Q: The target is a DUF559 domain-containing protein from Actinomycetota.

Target sequence: MSALRRRDNVPELAVRRRLHARGLRYRVTWPVPGQRRRTIDIAFTRARVAVYIDGCFWHGCPLHGTMPRSNTAWWEAKLSANRARDASVTSQLEELGWTVMRFWEHESPDAVAERIYAVVCAPAM

Starting nanobody sequence: QLQLVESGGGLVQPGGSLRLSCEASGFTVSRSLMYWYRQAPGKQRELVAFITPNMRKYYADSVKGRFTISRDNAKNTVYLQMNSLRPEDTAIYYCAKDSNVGGGQEPYWGKGTPVTVSS

Folding the sequences together gives this model.
């Protein structure tokens, strides 16, 4: 359910358009190496940079993440599981030598794209 | 629990050098995107440098050629070698790491180490 929703993320598209305008090439919804059901929102495979644009509700954004009043224990467990999944996927990618960047969907797409550009275009040494 | 402890700041004359250290615990620096930021009085924090897990390095234009970021994986420590220091480099210097959970605008910050470049 949540994976299909993220593929339709309008804030992600706004970031991608700016990256493309800067001449960057990337893959979308790219499989995490060794993981059939996990993906990277925006992947730079040559530079090994993995970018996620996180939805504010499902990932517990301090500005926009609100707890539904009904079934509070269920929602706390759901948000906790999402955070644990984010951490696990990030750790797996980092073990494989990827640089992982995570942004909130409410962040300015221009600011996000600028930060991504700086990381992707940093010279190898 | 994550910790970042900066050290190595101090008072130095223009043209001098300092080496800042950031010792990390609770995570592995060689697997993380690690940053140095600085904040002068009355100004916003600004990015100075970063180092990626695969050793890609970035420097702000204002410090390029004078500052070098590096790390020692055995000590789980990131360094910022600052040469040819100028009065405009005066700031509190912070080591930072992204949270790795949720958006990346909320890095985990160290306490900071003050650097003063003054005659």
């Amino acid at each position: 359910m949540s994976a299909l929703r993220r593929r339709d993320n309008v804030p992600e598209l706004a970031v991608r358009r700016r990256l493309h305008a800067r001449g960057l090439r990337y893959r979308v919804t790219w499989p995490v190496p060794g993981q059939r059901r996990r993906t990277i929102d925006i992947a730079f495979t040559r530079a090994r940079v993995a970018v996620y644009i996180d939805g504010c509700f499902w990932h517990g954004c301090p500005l926009h993440g609100t707890m539904p009043r009904s079934n509070t224990a269920w929602w706390e467990a759901k948000l906790s599981a999402n955070r644990a999944r984010d951490a696990s996927v990030t750790s797996q990618l980092e073990e494989l030598g990827w640089t992982v960047m995570r942004f909130w969907e409410h962040e300015s797409p221009d600011a996000v794209a600028e930060r991504i550009y700086a990381v992707v275009c940093a010279p190898a040494m | 629990q994550l910790q970042l402890v900066e050290s190595g700041g101090g008072l130095v004359q223009p043209g001098g050098s300092l080496r800042l250290s950031c010792e990390a615990s609770g995570f592995t620096v060689s697997r993380s995107l690690m940053y140095w930021y600085r904040q002068a009085p009355g100004k916003q924090r600004e990015l100075v440098a970063f180092i990626t897990p695969n050793m890609r390095k970035y420097y702000a234009d204002s410090v390029k050629g004078r500052f070098t970021i590096s790390r020692d994986n055995a000590k789980n420590t990131v360094y910022l070698q600052m040469n040819s220091l100028r009065p405009e480099d005066t700031a509190i210097y912070y080591c930072a790491k992204d949270s790795n959970v949720g958006g990346g605008q909320e890095p985990y910050w160290g306490k900071g180490t003050p650097v003063t470049v003054s005659s």

All structures and effects on binding here are computed by a model, not measured.

What does N100L do in the binder's CDR3, with residues numbered sequentially along each chain?

A: It leaves predicted binding about the same. The binder's Asn100 rests against target Thr90, bonds to it through the backbone, and hydrogen-bonds to target Glu94. Leucine keeps both Thr90 contacts but cannot bond to Glu94, which suggests that this bond adds little. The starting design stays.

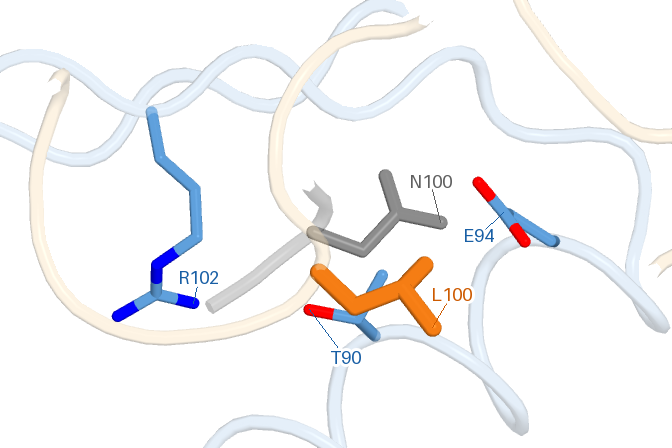
N100L beside target Thr90, Glu94 and Arg102, with the old side chain in gray, the new one in orange and target residues in blue. Only one of the repeated predictions is pictured each time, with dashes for its possible hydrogen bonds; the text counts only contacts that most of the models share.

Q: What about N100D+G103L, both in CDR3?

A: This mutant is expected to be a weaker binder, and the model cannot place it reliably. Aspartate could be repelled by target Glu94, while leucine could crowd the spot where binder Gly103 skims target Asp54 and Trp104. Either substitution may be responsible.

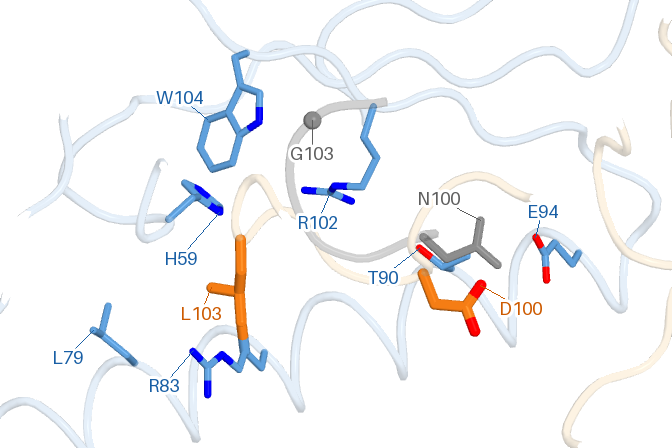
N100D+G103L, with target residues including Thr90, Glu94, Arg102 and Trp104.

Q: And L33A, in CDR1?

A: It comes out behind in the prediction. Binder Leu33 lies against Thr99 and Met101 on a target strand. The mutant has no dependable pose, but alanine is probably too short to cover that surface.

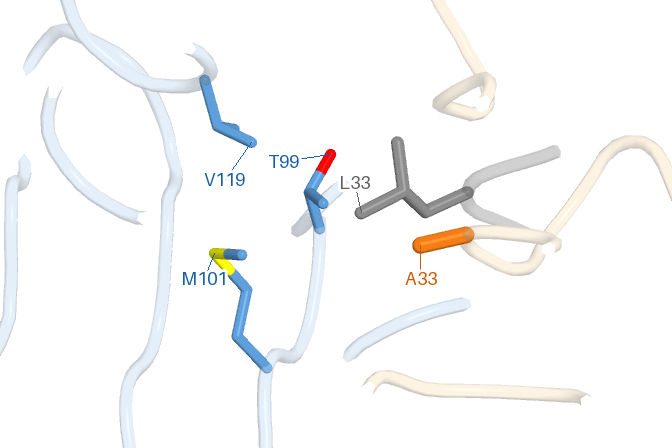
L33A, with target Thr99, Met101 and Val119.

Q: How does P53D fare in CDR2?

A: It is less likely to bind, by the model. The binder's Pro53 ring sits against target Thr99. Where aspartate would sit is uncertain, though partly burying a charge there could be costly.

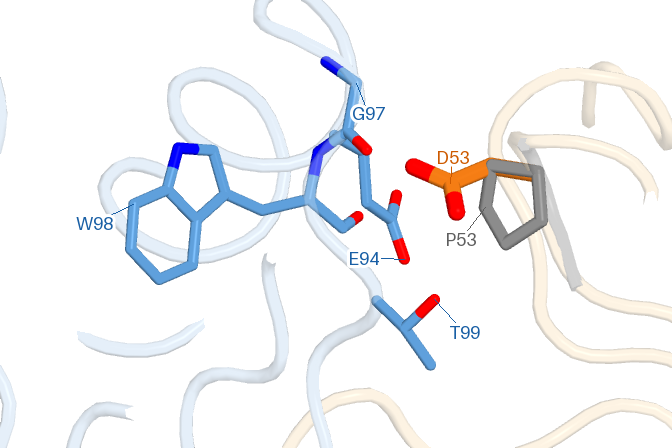
P53D overlaid on the earlier design's pose, near target Glu94, Gly97, Trp98 and Thr99.

Q: What happens with F50E+E106V, in CDR2 and CDR3?

A: The pair scores below the starting design in the model, with no clear binding position. Binder Phe50 covers a hydrophobic patch of target Ala118, Val119 and Ala122, a poor match for glutamate. Binder Glu106 has no lasting target contact, so F50E is the likelier cause, although it is not tested alone.

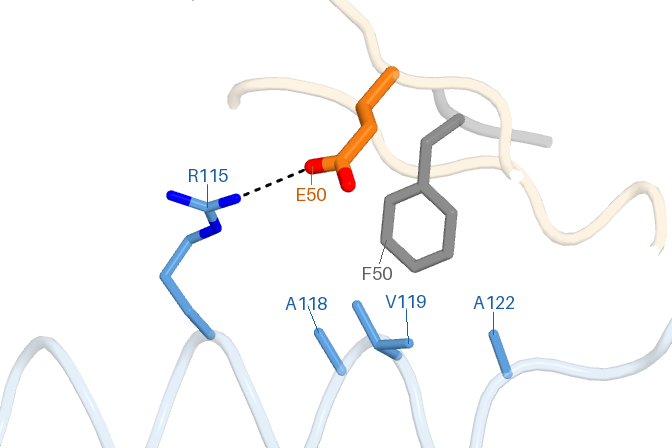
F50E, with target Arg115, Ala118, Val119 and Ala122.

Q: And R56L+G102T, in the same two loops?

A: Predicted binding is weaker, and the pose is unresolved. Binder Arg56 leans on target Ala122 and hydrogen-bonds to the backbone of Val119, Val120 and Ala122, where a target helix ends. Leucine's side chain cannot make those bonds. Threonine also adds bulk where binder Gly102 grazes the target, so both substitutions could contribute.

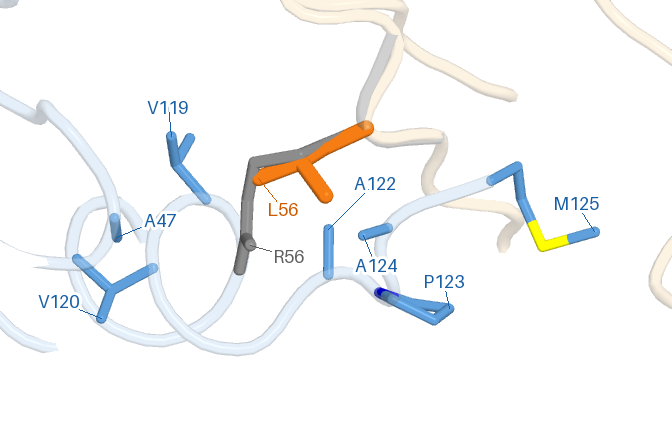
R56L overlaid on the earlier design's pose, near target Val119, Val120 and Ala122.

Q: What does K57V do in CDR2?

A: It comes out ahead in the prediction and becomes the best design so far. Like lysine, valine makes a backbone-to-backbone hydrogen bond with target Pro123, but it also nestles against target Met125. A branched hydrophobic side chain plausibly suits both the methionine and an extended backbone. Elsewhere, binder Arg31 gains contact with target Glu94.

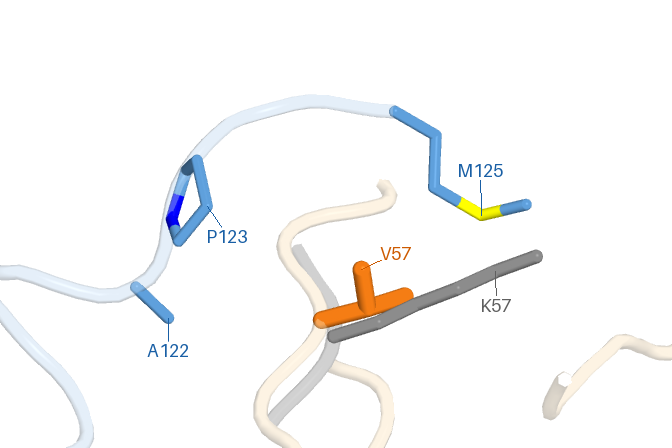
K57V, with target Ala122, Pro123 and Met125.

Q: With Val57 carried forward, what about M55G+V57I?

A: This mutant is expected to be a weaker binder than the best design so far. Binder Met55 and Val57 both touch target Met125, and their backbones pair with the target's tail. Glycine removes a side chain and may loosen that pairing, while isoleucine may fit less neatly. Without a reliable structure, both ideas remain guesses.

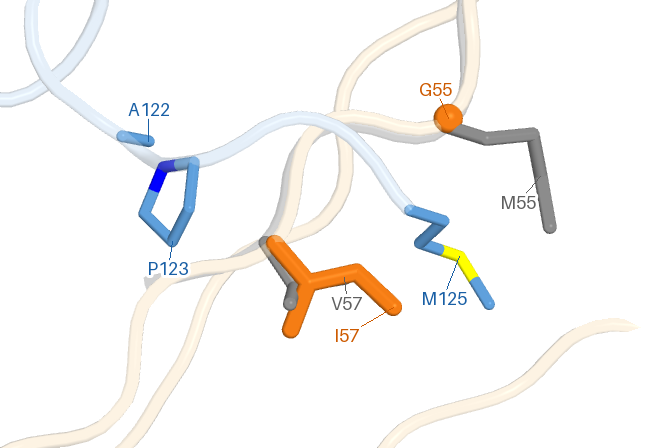
M55G+V57I, with target Ala122, Pro123 and Met125.

Q: How does P53L+G103F compare?

A: It falls far behind in the prediction, with no trustworthy pose. In the best design so far, binder Pro53 fits against target Gly97 and Thr99, and the backbone of binder Gly103 bonds to target Asp54 and Trp104. Larger side chains could obstruct either close approach.

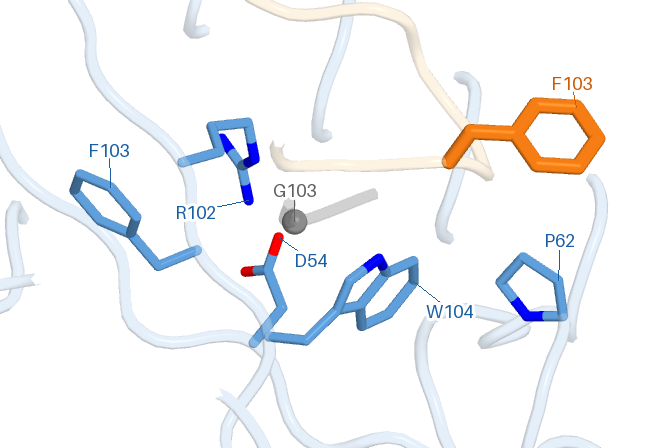
G103F overlaid on the earlier design's pose, near target Asp54, Pro62, Arg102 and Trp104.

Q: And T52V+E106I, in CDR2 and CDR3?

A: It is much less likely to bind, by the model, which finds no convincing placement. Binder Thr52 only brushes target Thr99 and Val119, and binder Glu106 has no steady partner on the target. The contacts do not explain so large a loss.

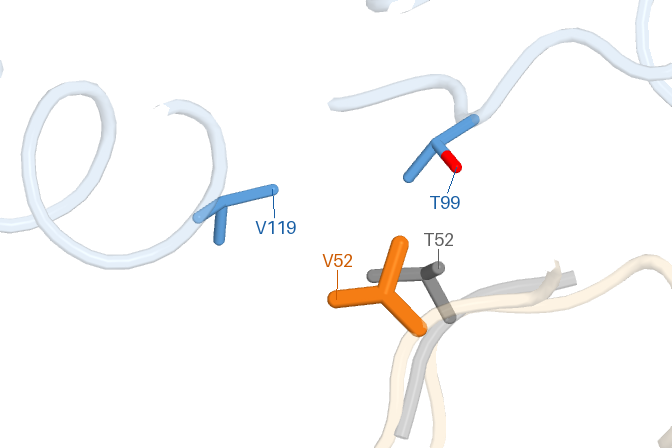
T52V, with target Thr99 and Val119.

Q: What does R56Q do on its own?

A: It is expected to make a much weaker binder. Binder Arg56 bonds to the backbone of target Val120 and Ala122. The mutant's pose is uncertain, but glutamine can also donate hydrogen bonds, so polarity alone seems insufficient. Arginine's reach and positive charge probably suit the exposed carbonyls at the helix end.

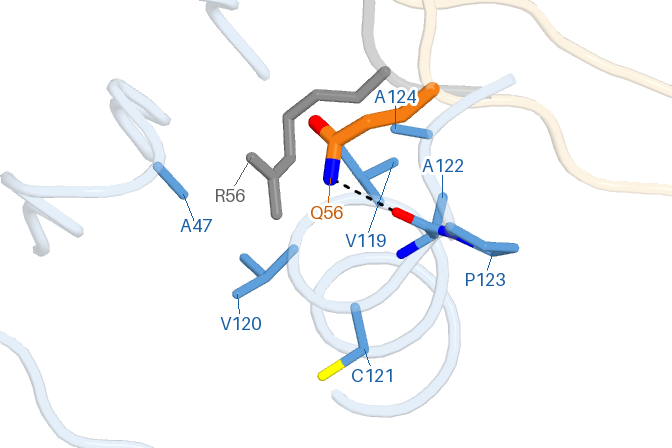
R56Q, with target residues including Ala47, Val120 and Ala122.

Q: What about the neighboring substitutions P53H+N54F?

A: They score far below the best design so far in the model, and no pose is convincing. Histidine puts a larger ring where binder Pro53 meets target Gly97 and Thr99. Phenylalanine cannot reproduce the hydrogen bond from binder Asn54 to the backbone of target Ala47. Crowding, the missing bond or both could matter.

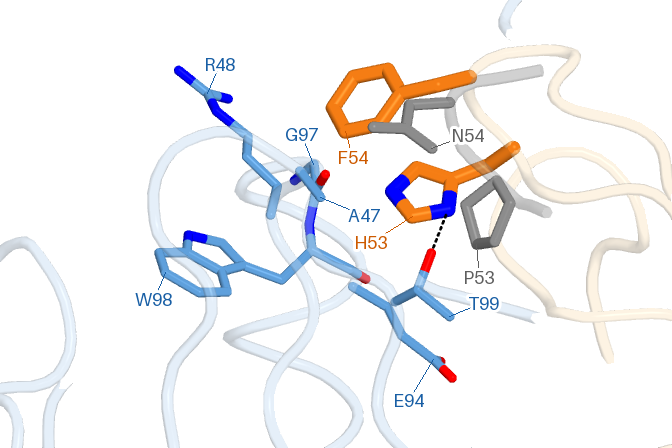
P53H+N54F, with target residues including Ala47, Gly97 and Thr99.

Q: How does N100Y fare?

A: It comes out about level in the prediction and is not kept. Tyrosine trades asparagine's contacts with target Thr90 and Glu94 for a place against target Arg102, Phe103 and Trp104. Meanwhile, binder Arg31 loses its salt bridge to target Glu95, and binder Asn54 and Gly103 lose their bonds to target Ala47 and Asp54, respectively. The gains and losses may cancel.

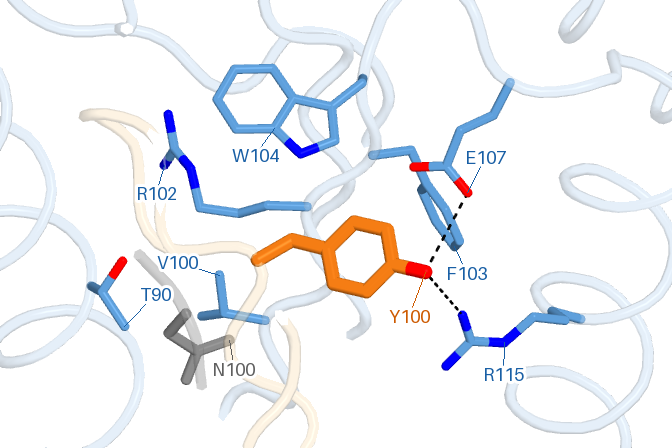
N100Y, with target residues including Thr90, Arg102, Phe103 and Trp104.

Q: And P53G+N100Y?

A: This mutant is expected to be a stronger binder, and both substitutions are carried forward. Binder Gly53 gives up proline's contacts, and the pose shifts. Binder Tyr100 lies along target Arg102, Phe103 and Trp104, bonding to Asp54 and pairing backbones with Arg102. Binder Ser32 gains a bond to target Glu94, and binder Tyr37 and Leu47 reach target Arg115, although binder Asn54 and Gly103 lose hydrogen bonds.

Since N100Y alone is neutral, glycine makes the difference in this background, perhaps by letting CDR2 relax so the nanobody can settle differently.

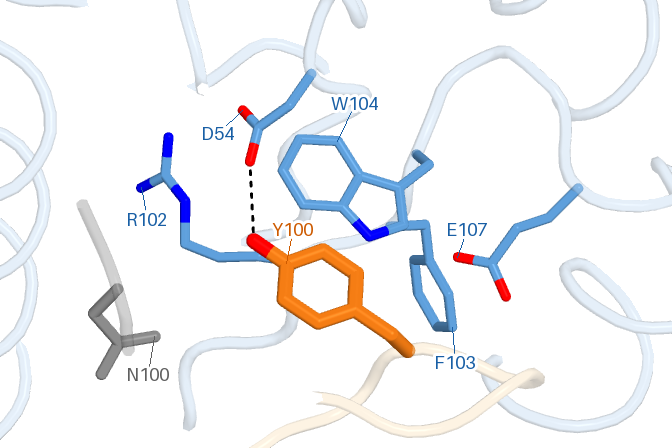
N100Y near target Asp54, Arg102, Phe103 and Trp104, with the earlier binder overlaid on the mutant's pose.

Q: What do K97R+Y100F do in CDR3?

A: They come out behind in the prediction. Binder Arg97 retains lysine's salt bridge to target Glu94. Binder Phe100, lacking tyrosine's hydroxyl, has no bond to target Asp54 and sits at target Ala87 and Thr90 in a shifted pose. Binder Ser32, Leu47 and Ser99 lose contacts too. The hydroxyl may help position the loop, but arginine's effect cannot be separated out.

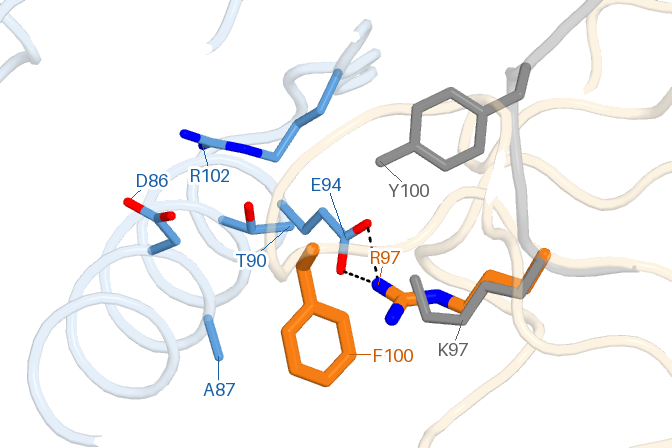
K97R+Y100F near target Ala87, Thr90 and Glu94, with the earlier binder overlaid on the mutant's pose.

Q: What about R31P+Q105D, in CDR1 and CDR3?

A: The mutant is less likely to bind, by the model. Binder Arg31 lies against target Glu94 and Glu95 and bonds to the Glu95 backbone, whereas proline keeps only the Glu94 contact. Binder Gln105 rests on target Pro62, whereas aspartate merely grazes target Trp104. Losing a positive charge beside two glutamates is one plausible cause, though either substitution could hurt.

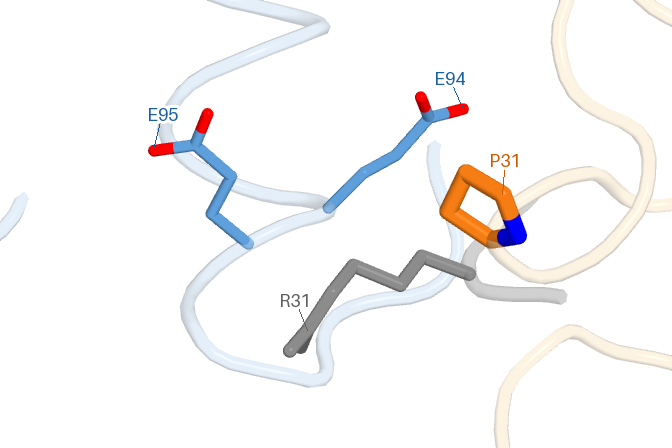
R31P, with target Glu94 and Glu95.

Q: And Y35W+S99I, also in CDR1 and CDR3?

A: This pair scores above the best design so far in the model and is kept. Binder Tyr35 is only lightly in touch with target Met101 and Arg115, while tryptophan settles against Arg115, its broad ring a natural partner for arginine. Binder Ile99 has no stable target contact, giving up serine's contacts with target Met101, Arg102, Phe103 and Arg115.

The pose shifts, bringing binder Asn54 to target Gly97 and binder Arg56 to target Ala47, while binder Ser32, Leu33 and Leu47 lose contacts. Tryptophan offers the visible explanation, but isoleucine could reshape CDR3, so the credit belongs to the pair.

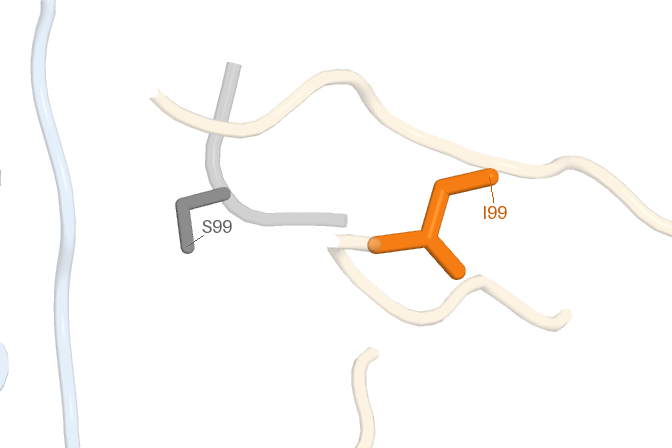
S99I, with the earlier binder overlaid on the mutant's pose and no target residue close enough to draw.

Q: How does M55G+Y100L compare?

A: It is expected to be a much weaker binder. Binder Met55 lies against target Met125 and pairs with its backbone, but glycine hardly reaches it. Binder Tyr100, now against target Arg83, Asp86 and Arg102, hydrogen-bonds to Asp86; leucine stays in that area without the bond. Binder Tyr37 also loses its bond to target Arg115. Either substitution, or both, could account for the drop.

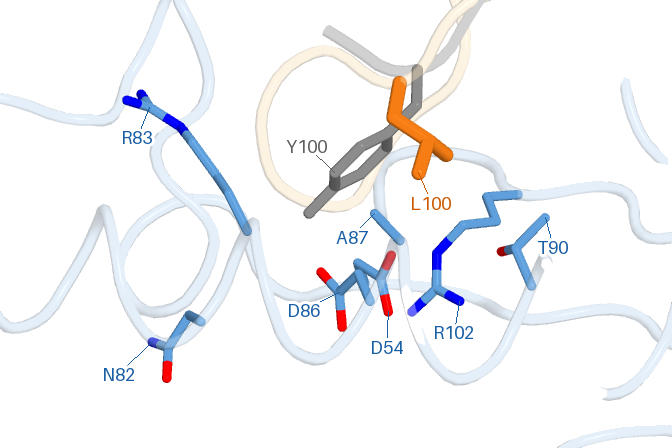
Y100L, with target residues including Arg83, Asp86, Ala87 and Arg102.

Q: Which design ranks highest overall?

A: The one carrying Y35W+P53G+K57V+S99I+N100Y. It comes out far ahead of the starting design in the prediction, with a confidently modelled interface.

Its sequence: QLQLVESGGGLVQPGGSLRLSCEASGFTVSRSLMWWYRQAPGKQRELVAFITGNMRVYYADSVKGRFTISRDNAKNTVYLQMNSLRPEDTAIYYCAKDIYVGGGQEPYWGKGTPVTVSS

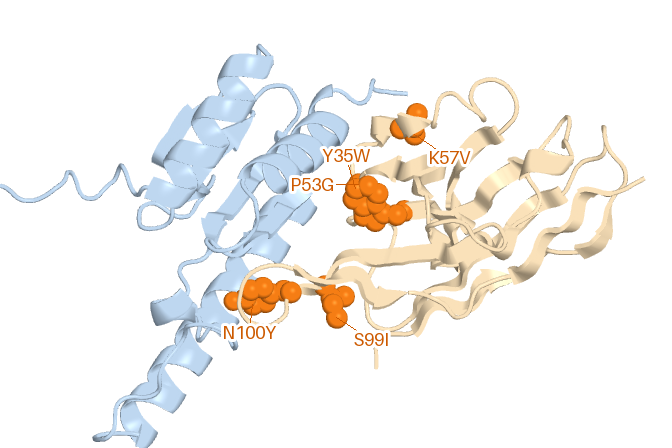
The whole final complex, with the target in pale blue, the binder in pale orange and side chains that differ from the start as orange spheres.

Q: What does this target want from a binder?

A: The predictions favor a CDR2 that grips the target's last helix and tail. That means hydrophobic Phe50 over target Ala118, Val119 and Ala122, long, positive Arg56 at the helix end, and Met55 and Val57 pairing with the tail's backbone around target Met125.

Elsewhere, they favor the binder's nonpolar Leu33 against target Thr99, its positive Arg31 beside target Glu94 and Glu95, and its aromatic Trp35 and Tyr37 with acidic Asp98 around target Arg115. In CDR3, Gly103, Gly104 and Gln105 use their backbones to bond to target Trp104, Asp54 and Arg102, respectively. Binder position 100 tolerates asparagine, leucine or tyrosine in the earlier designs, with tyrosine favored once glycine occupies position 53.

The clearest things to avoid in the binder are shortening Leu33, replacing Arg56 and putting aspartate at 53. Bulk at 53 or 103, charge at 50 and glycine at 55 also look unfavorable, though that evidence comes only from paired substitutions.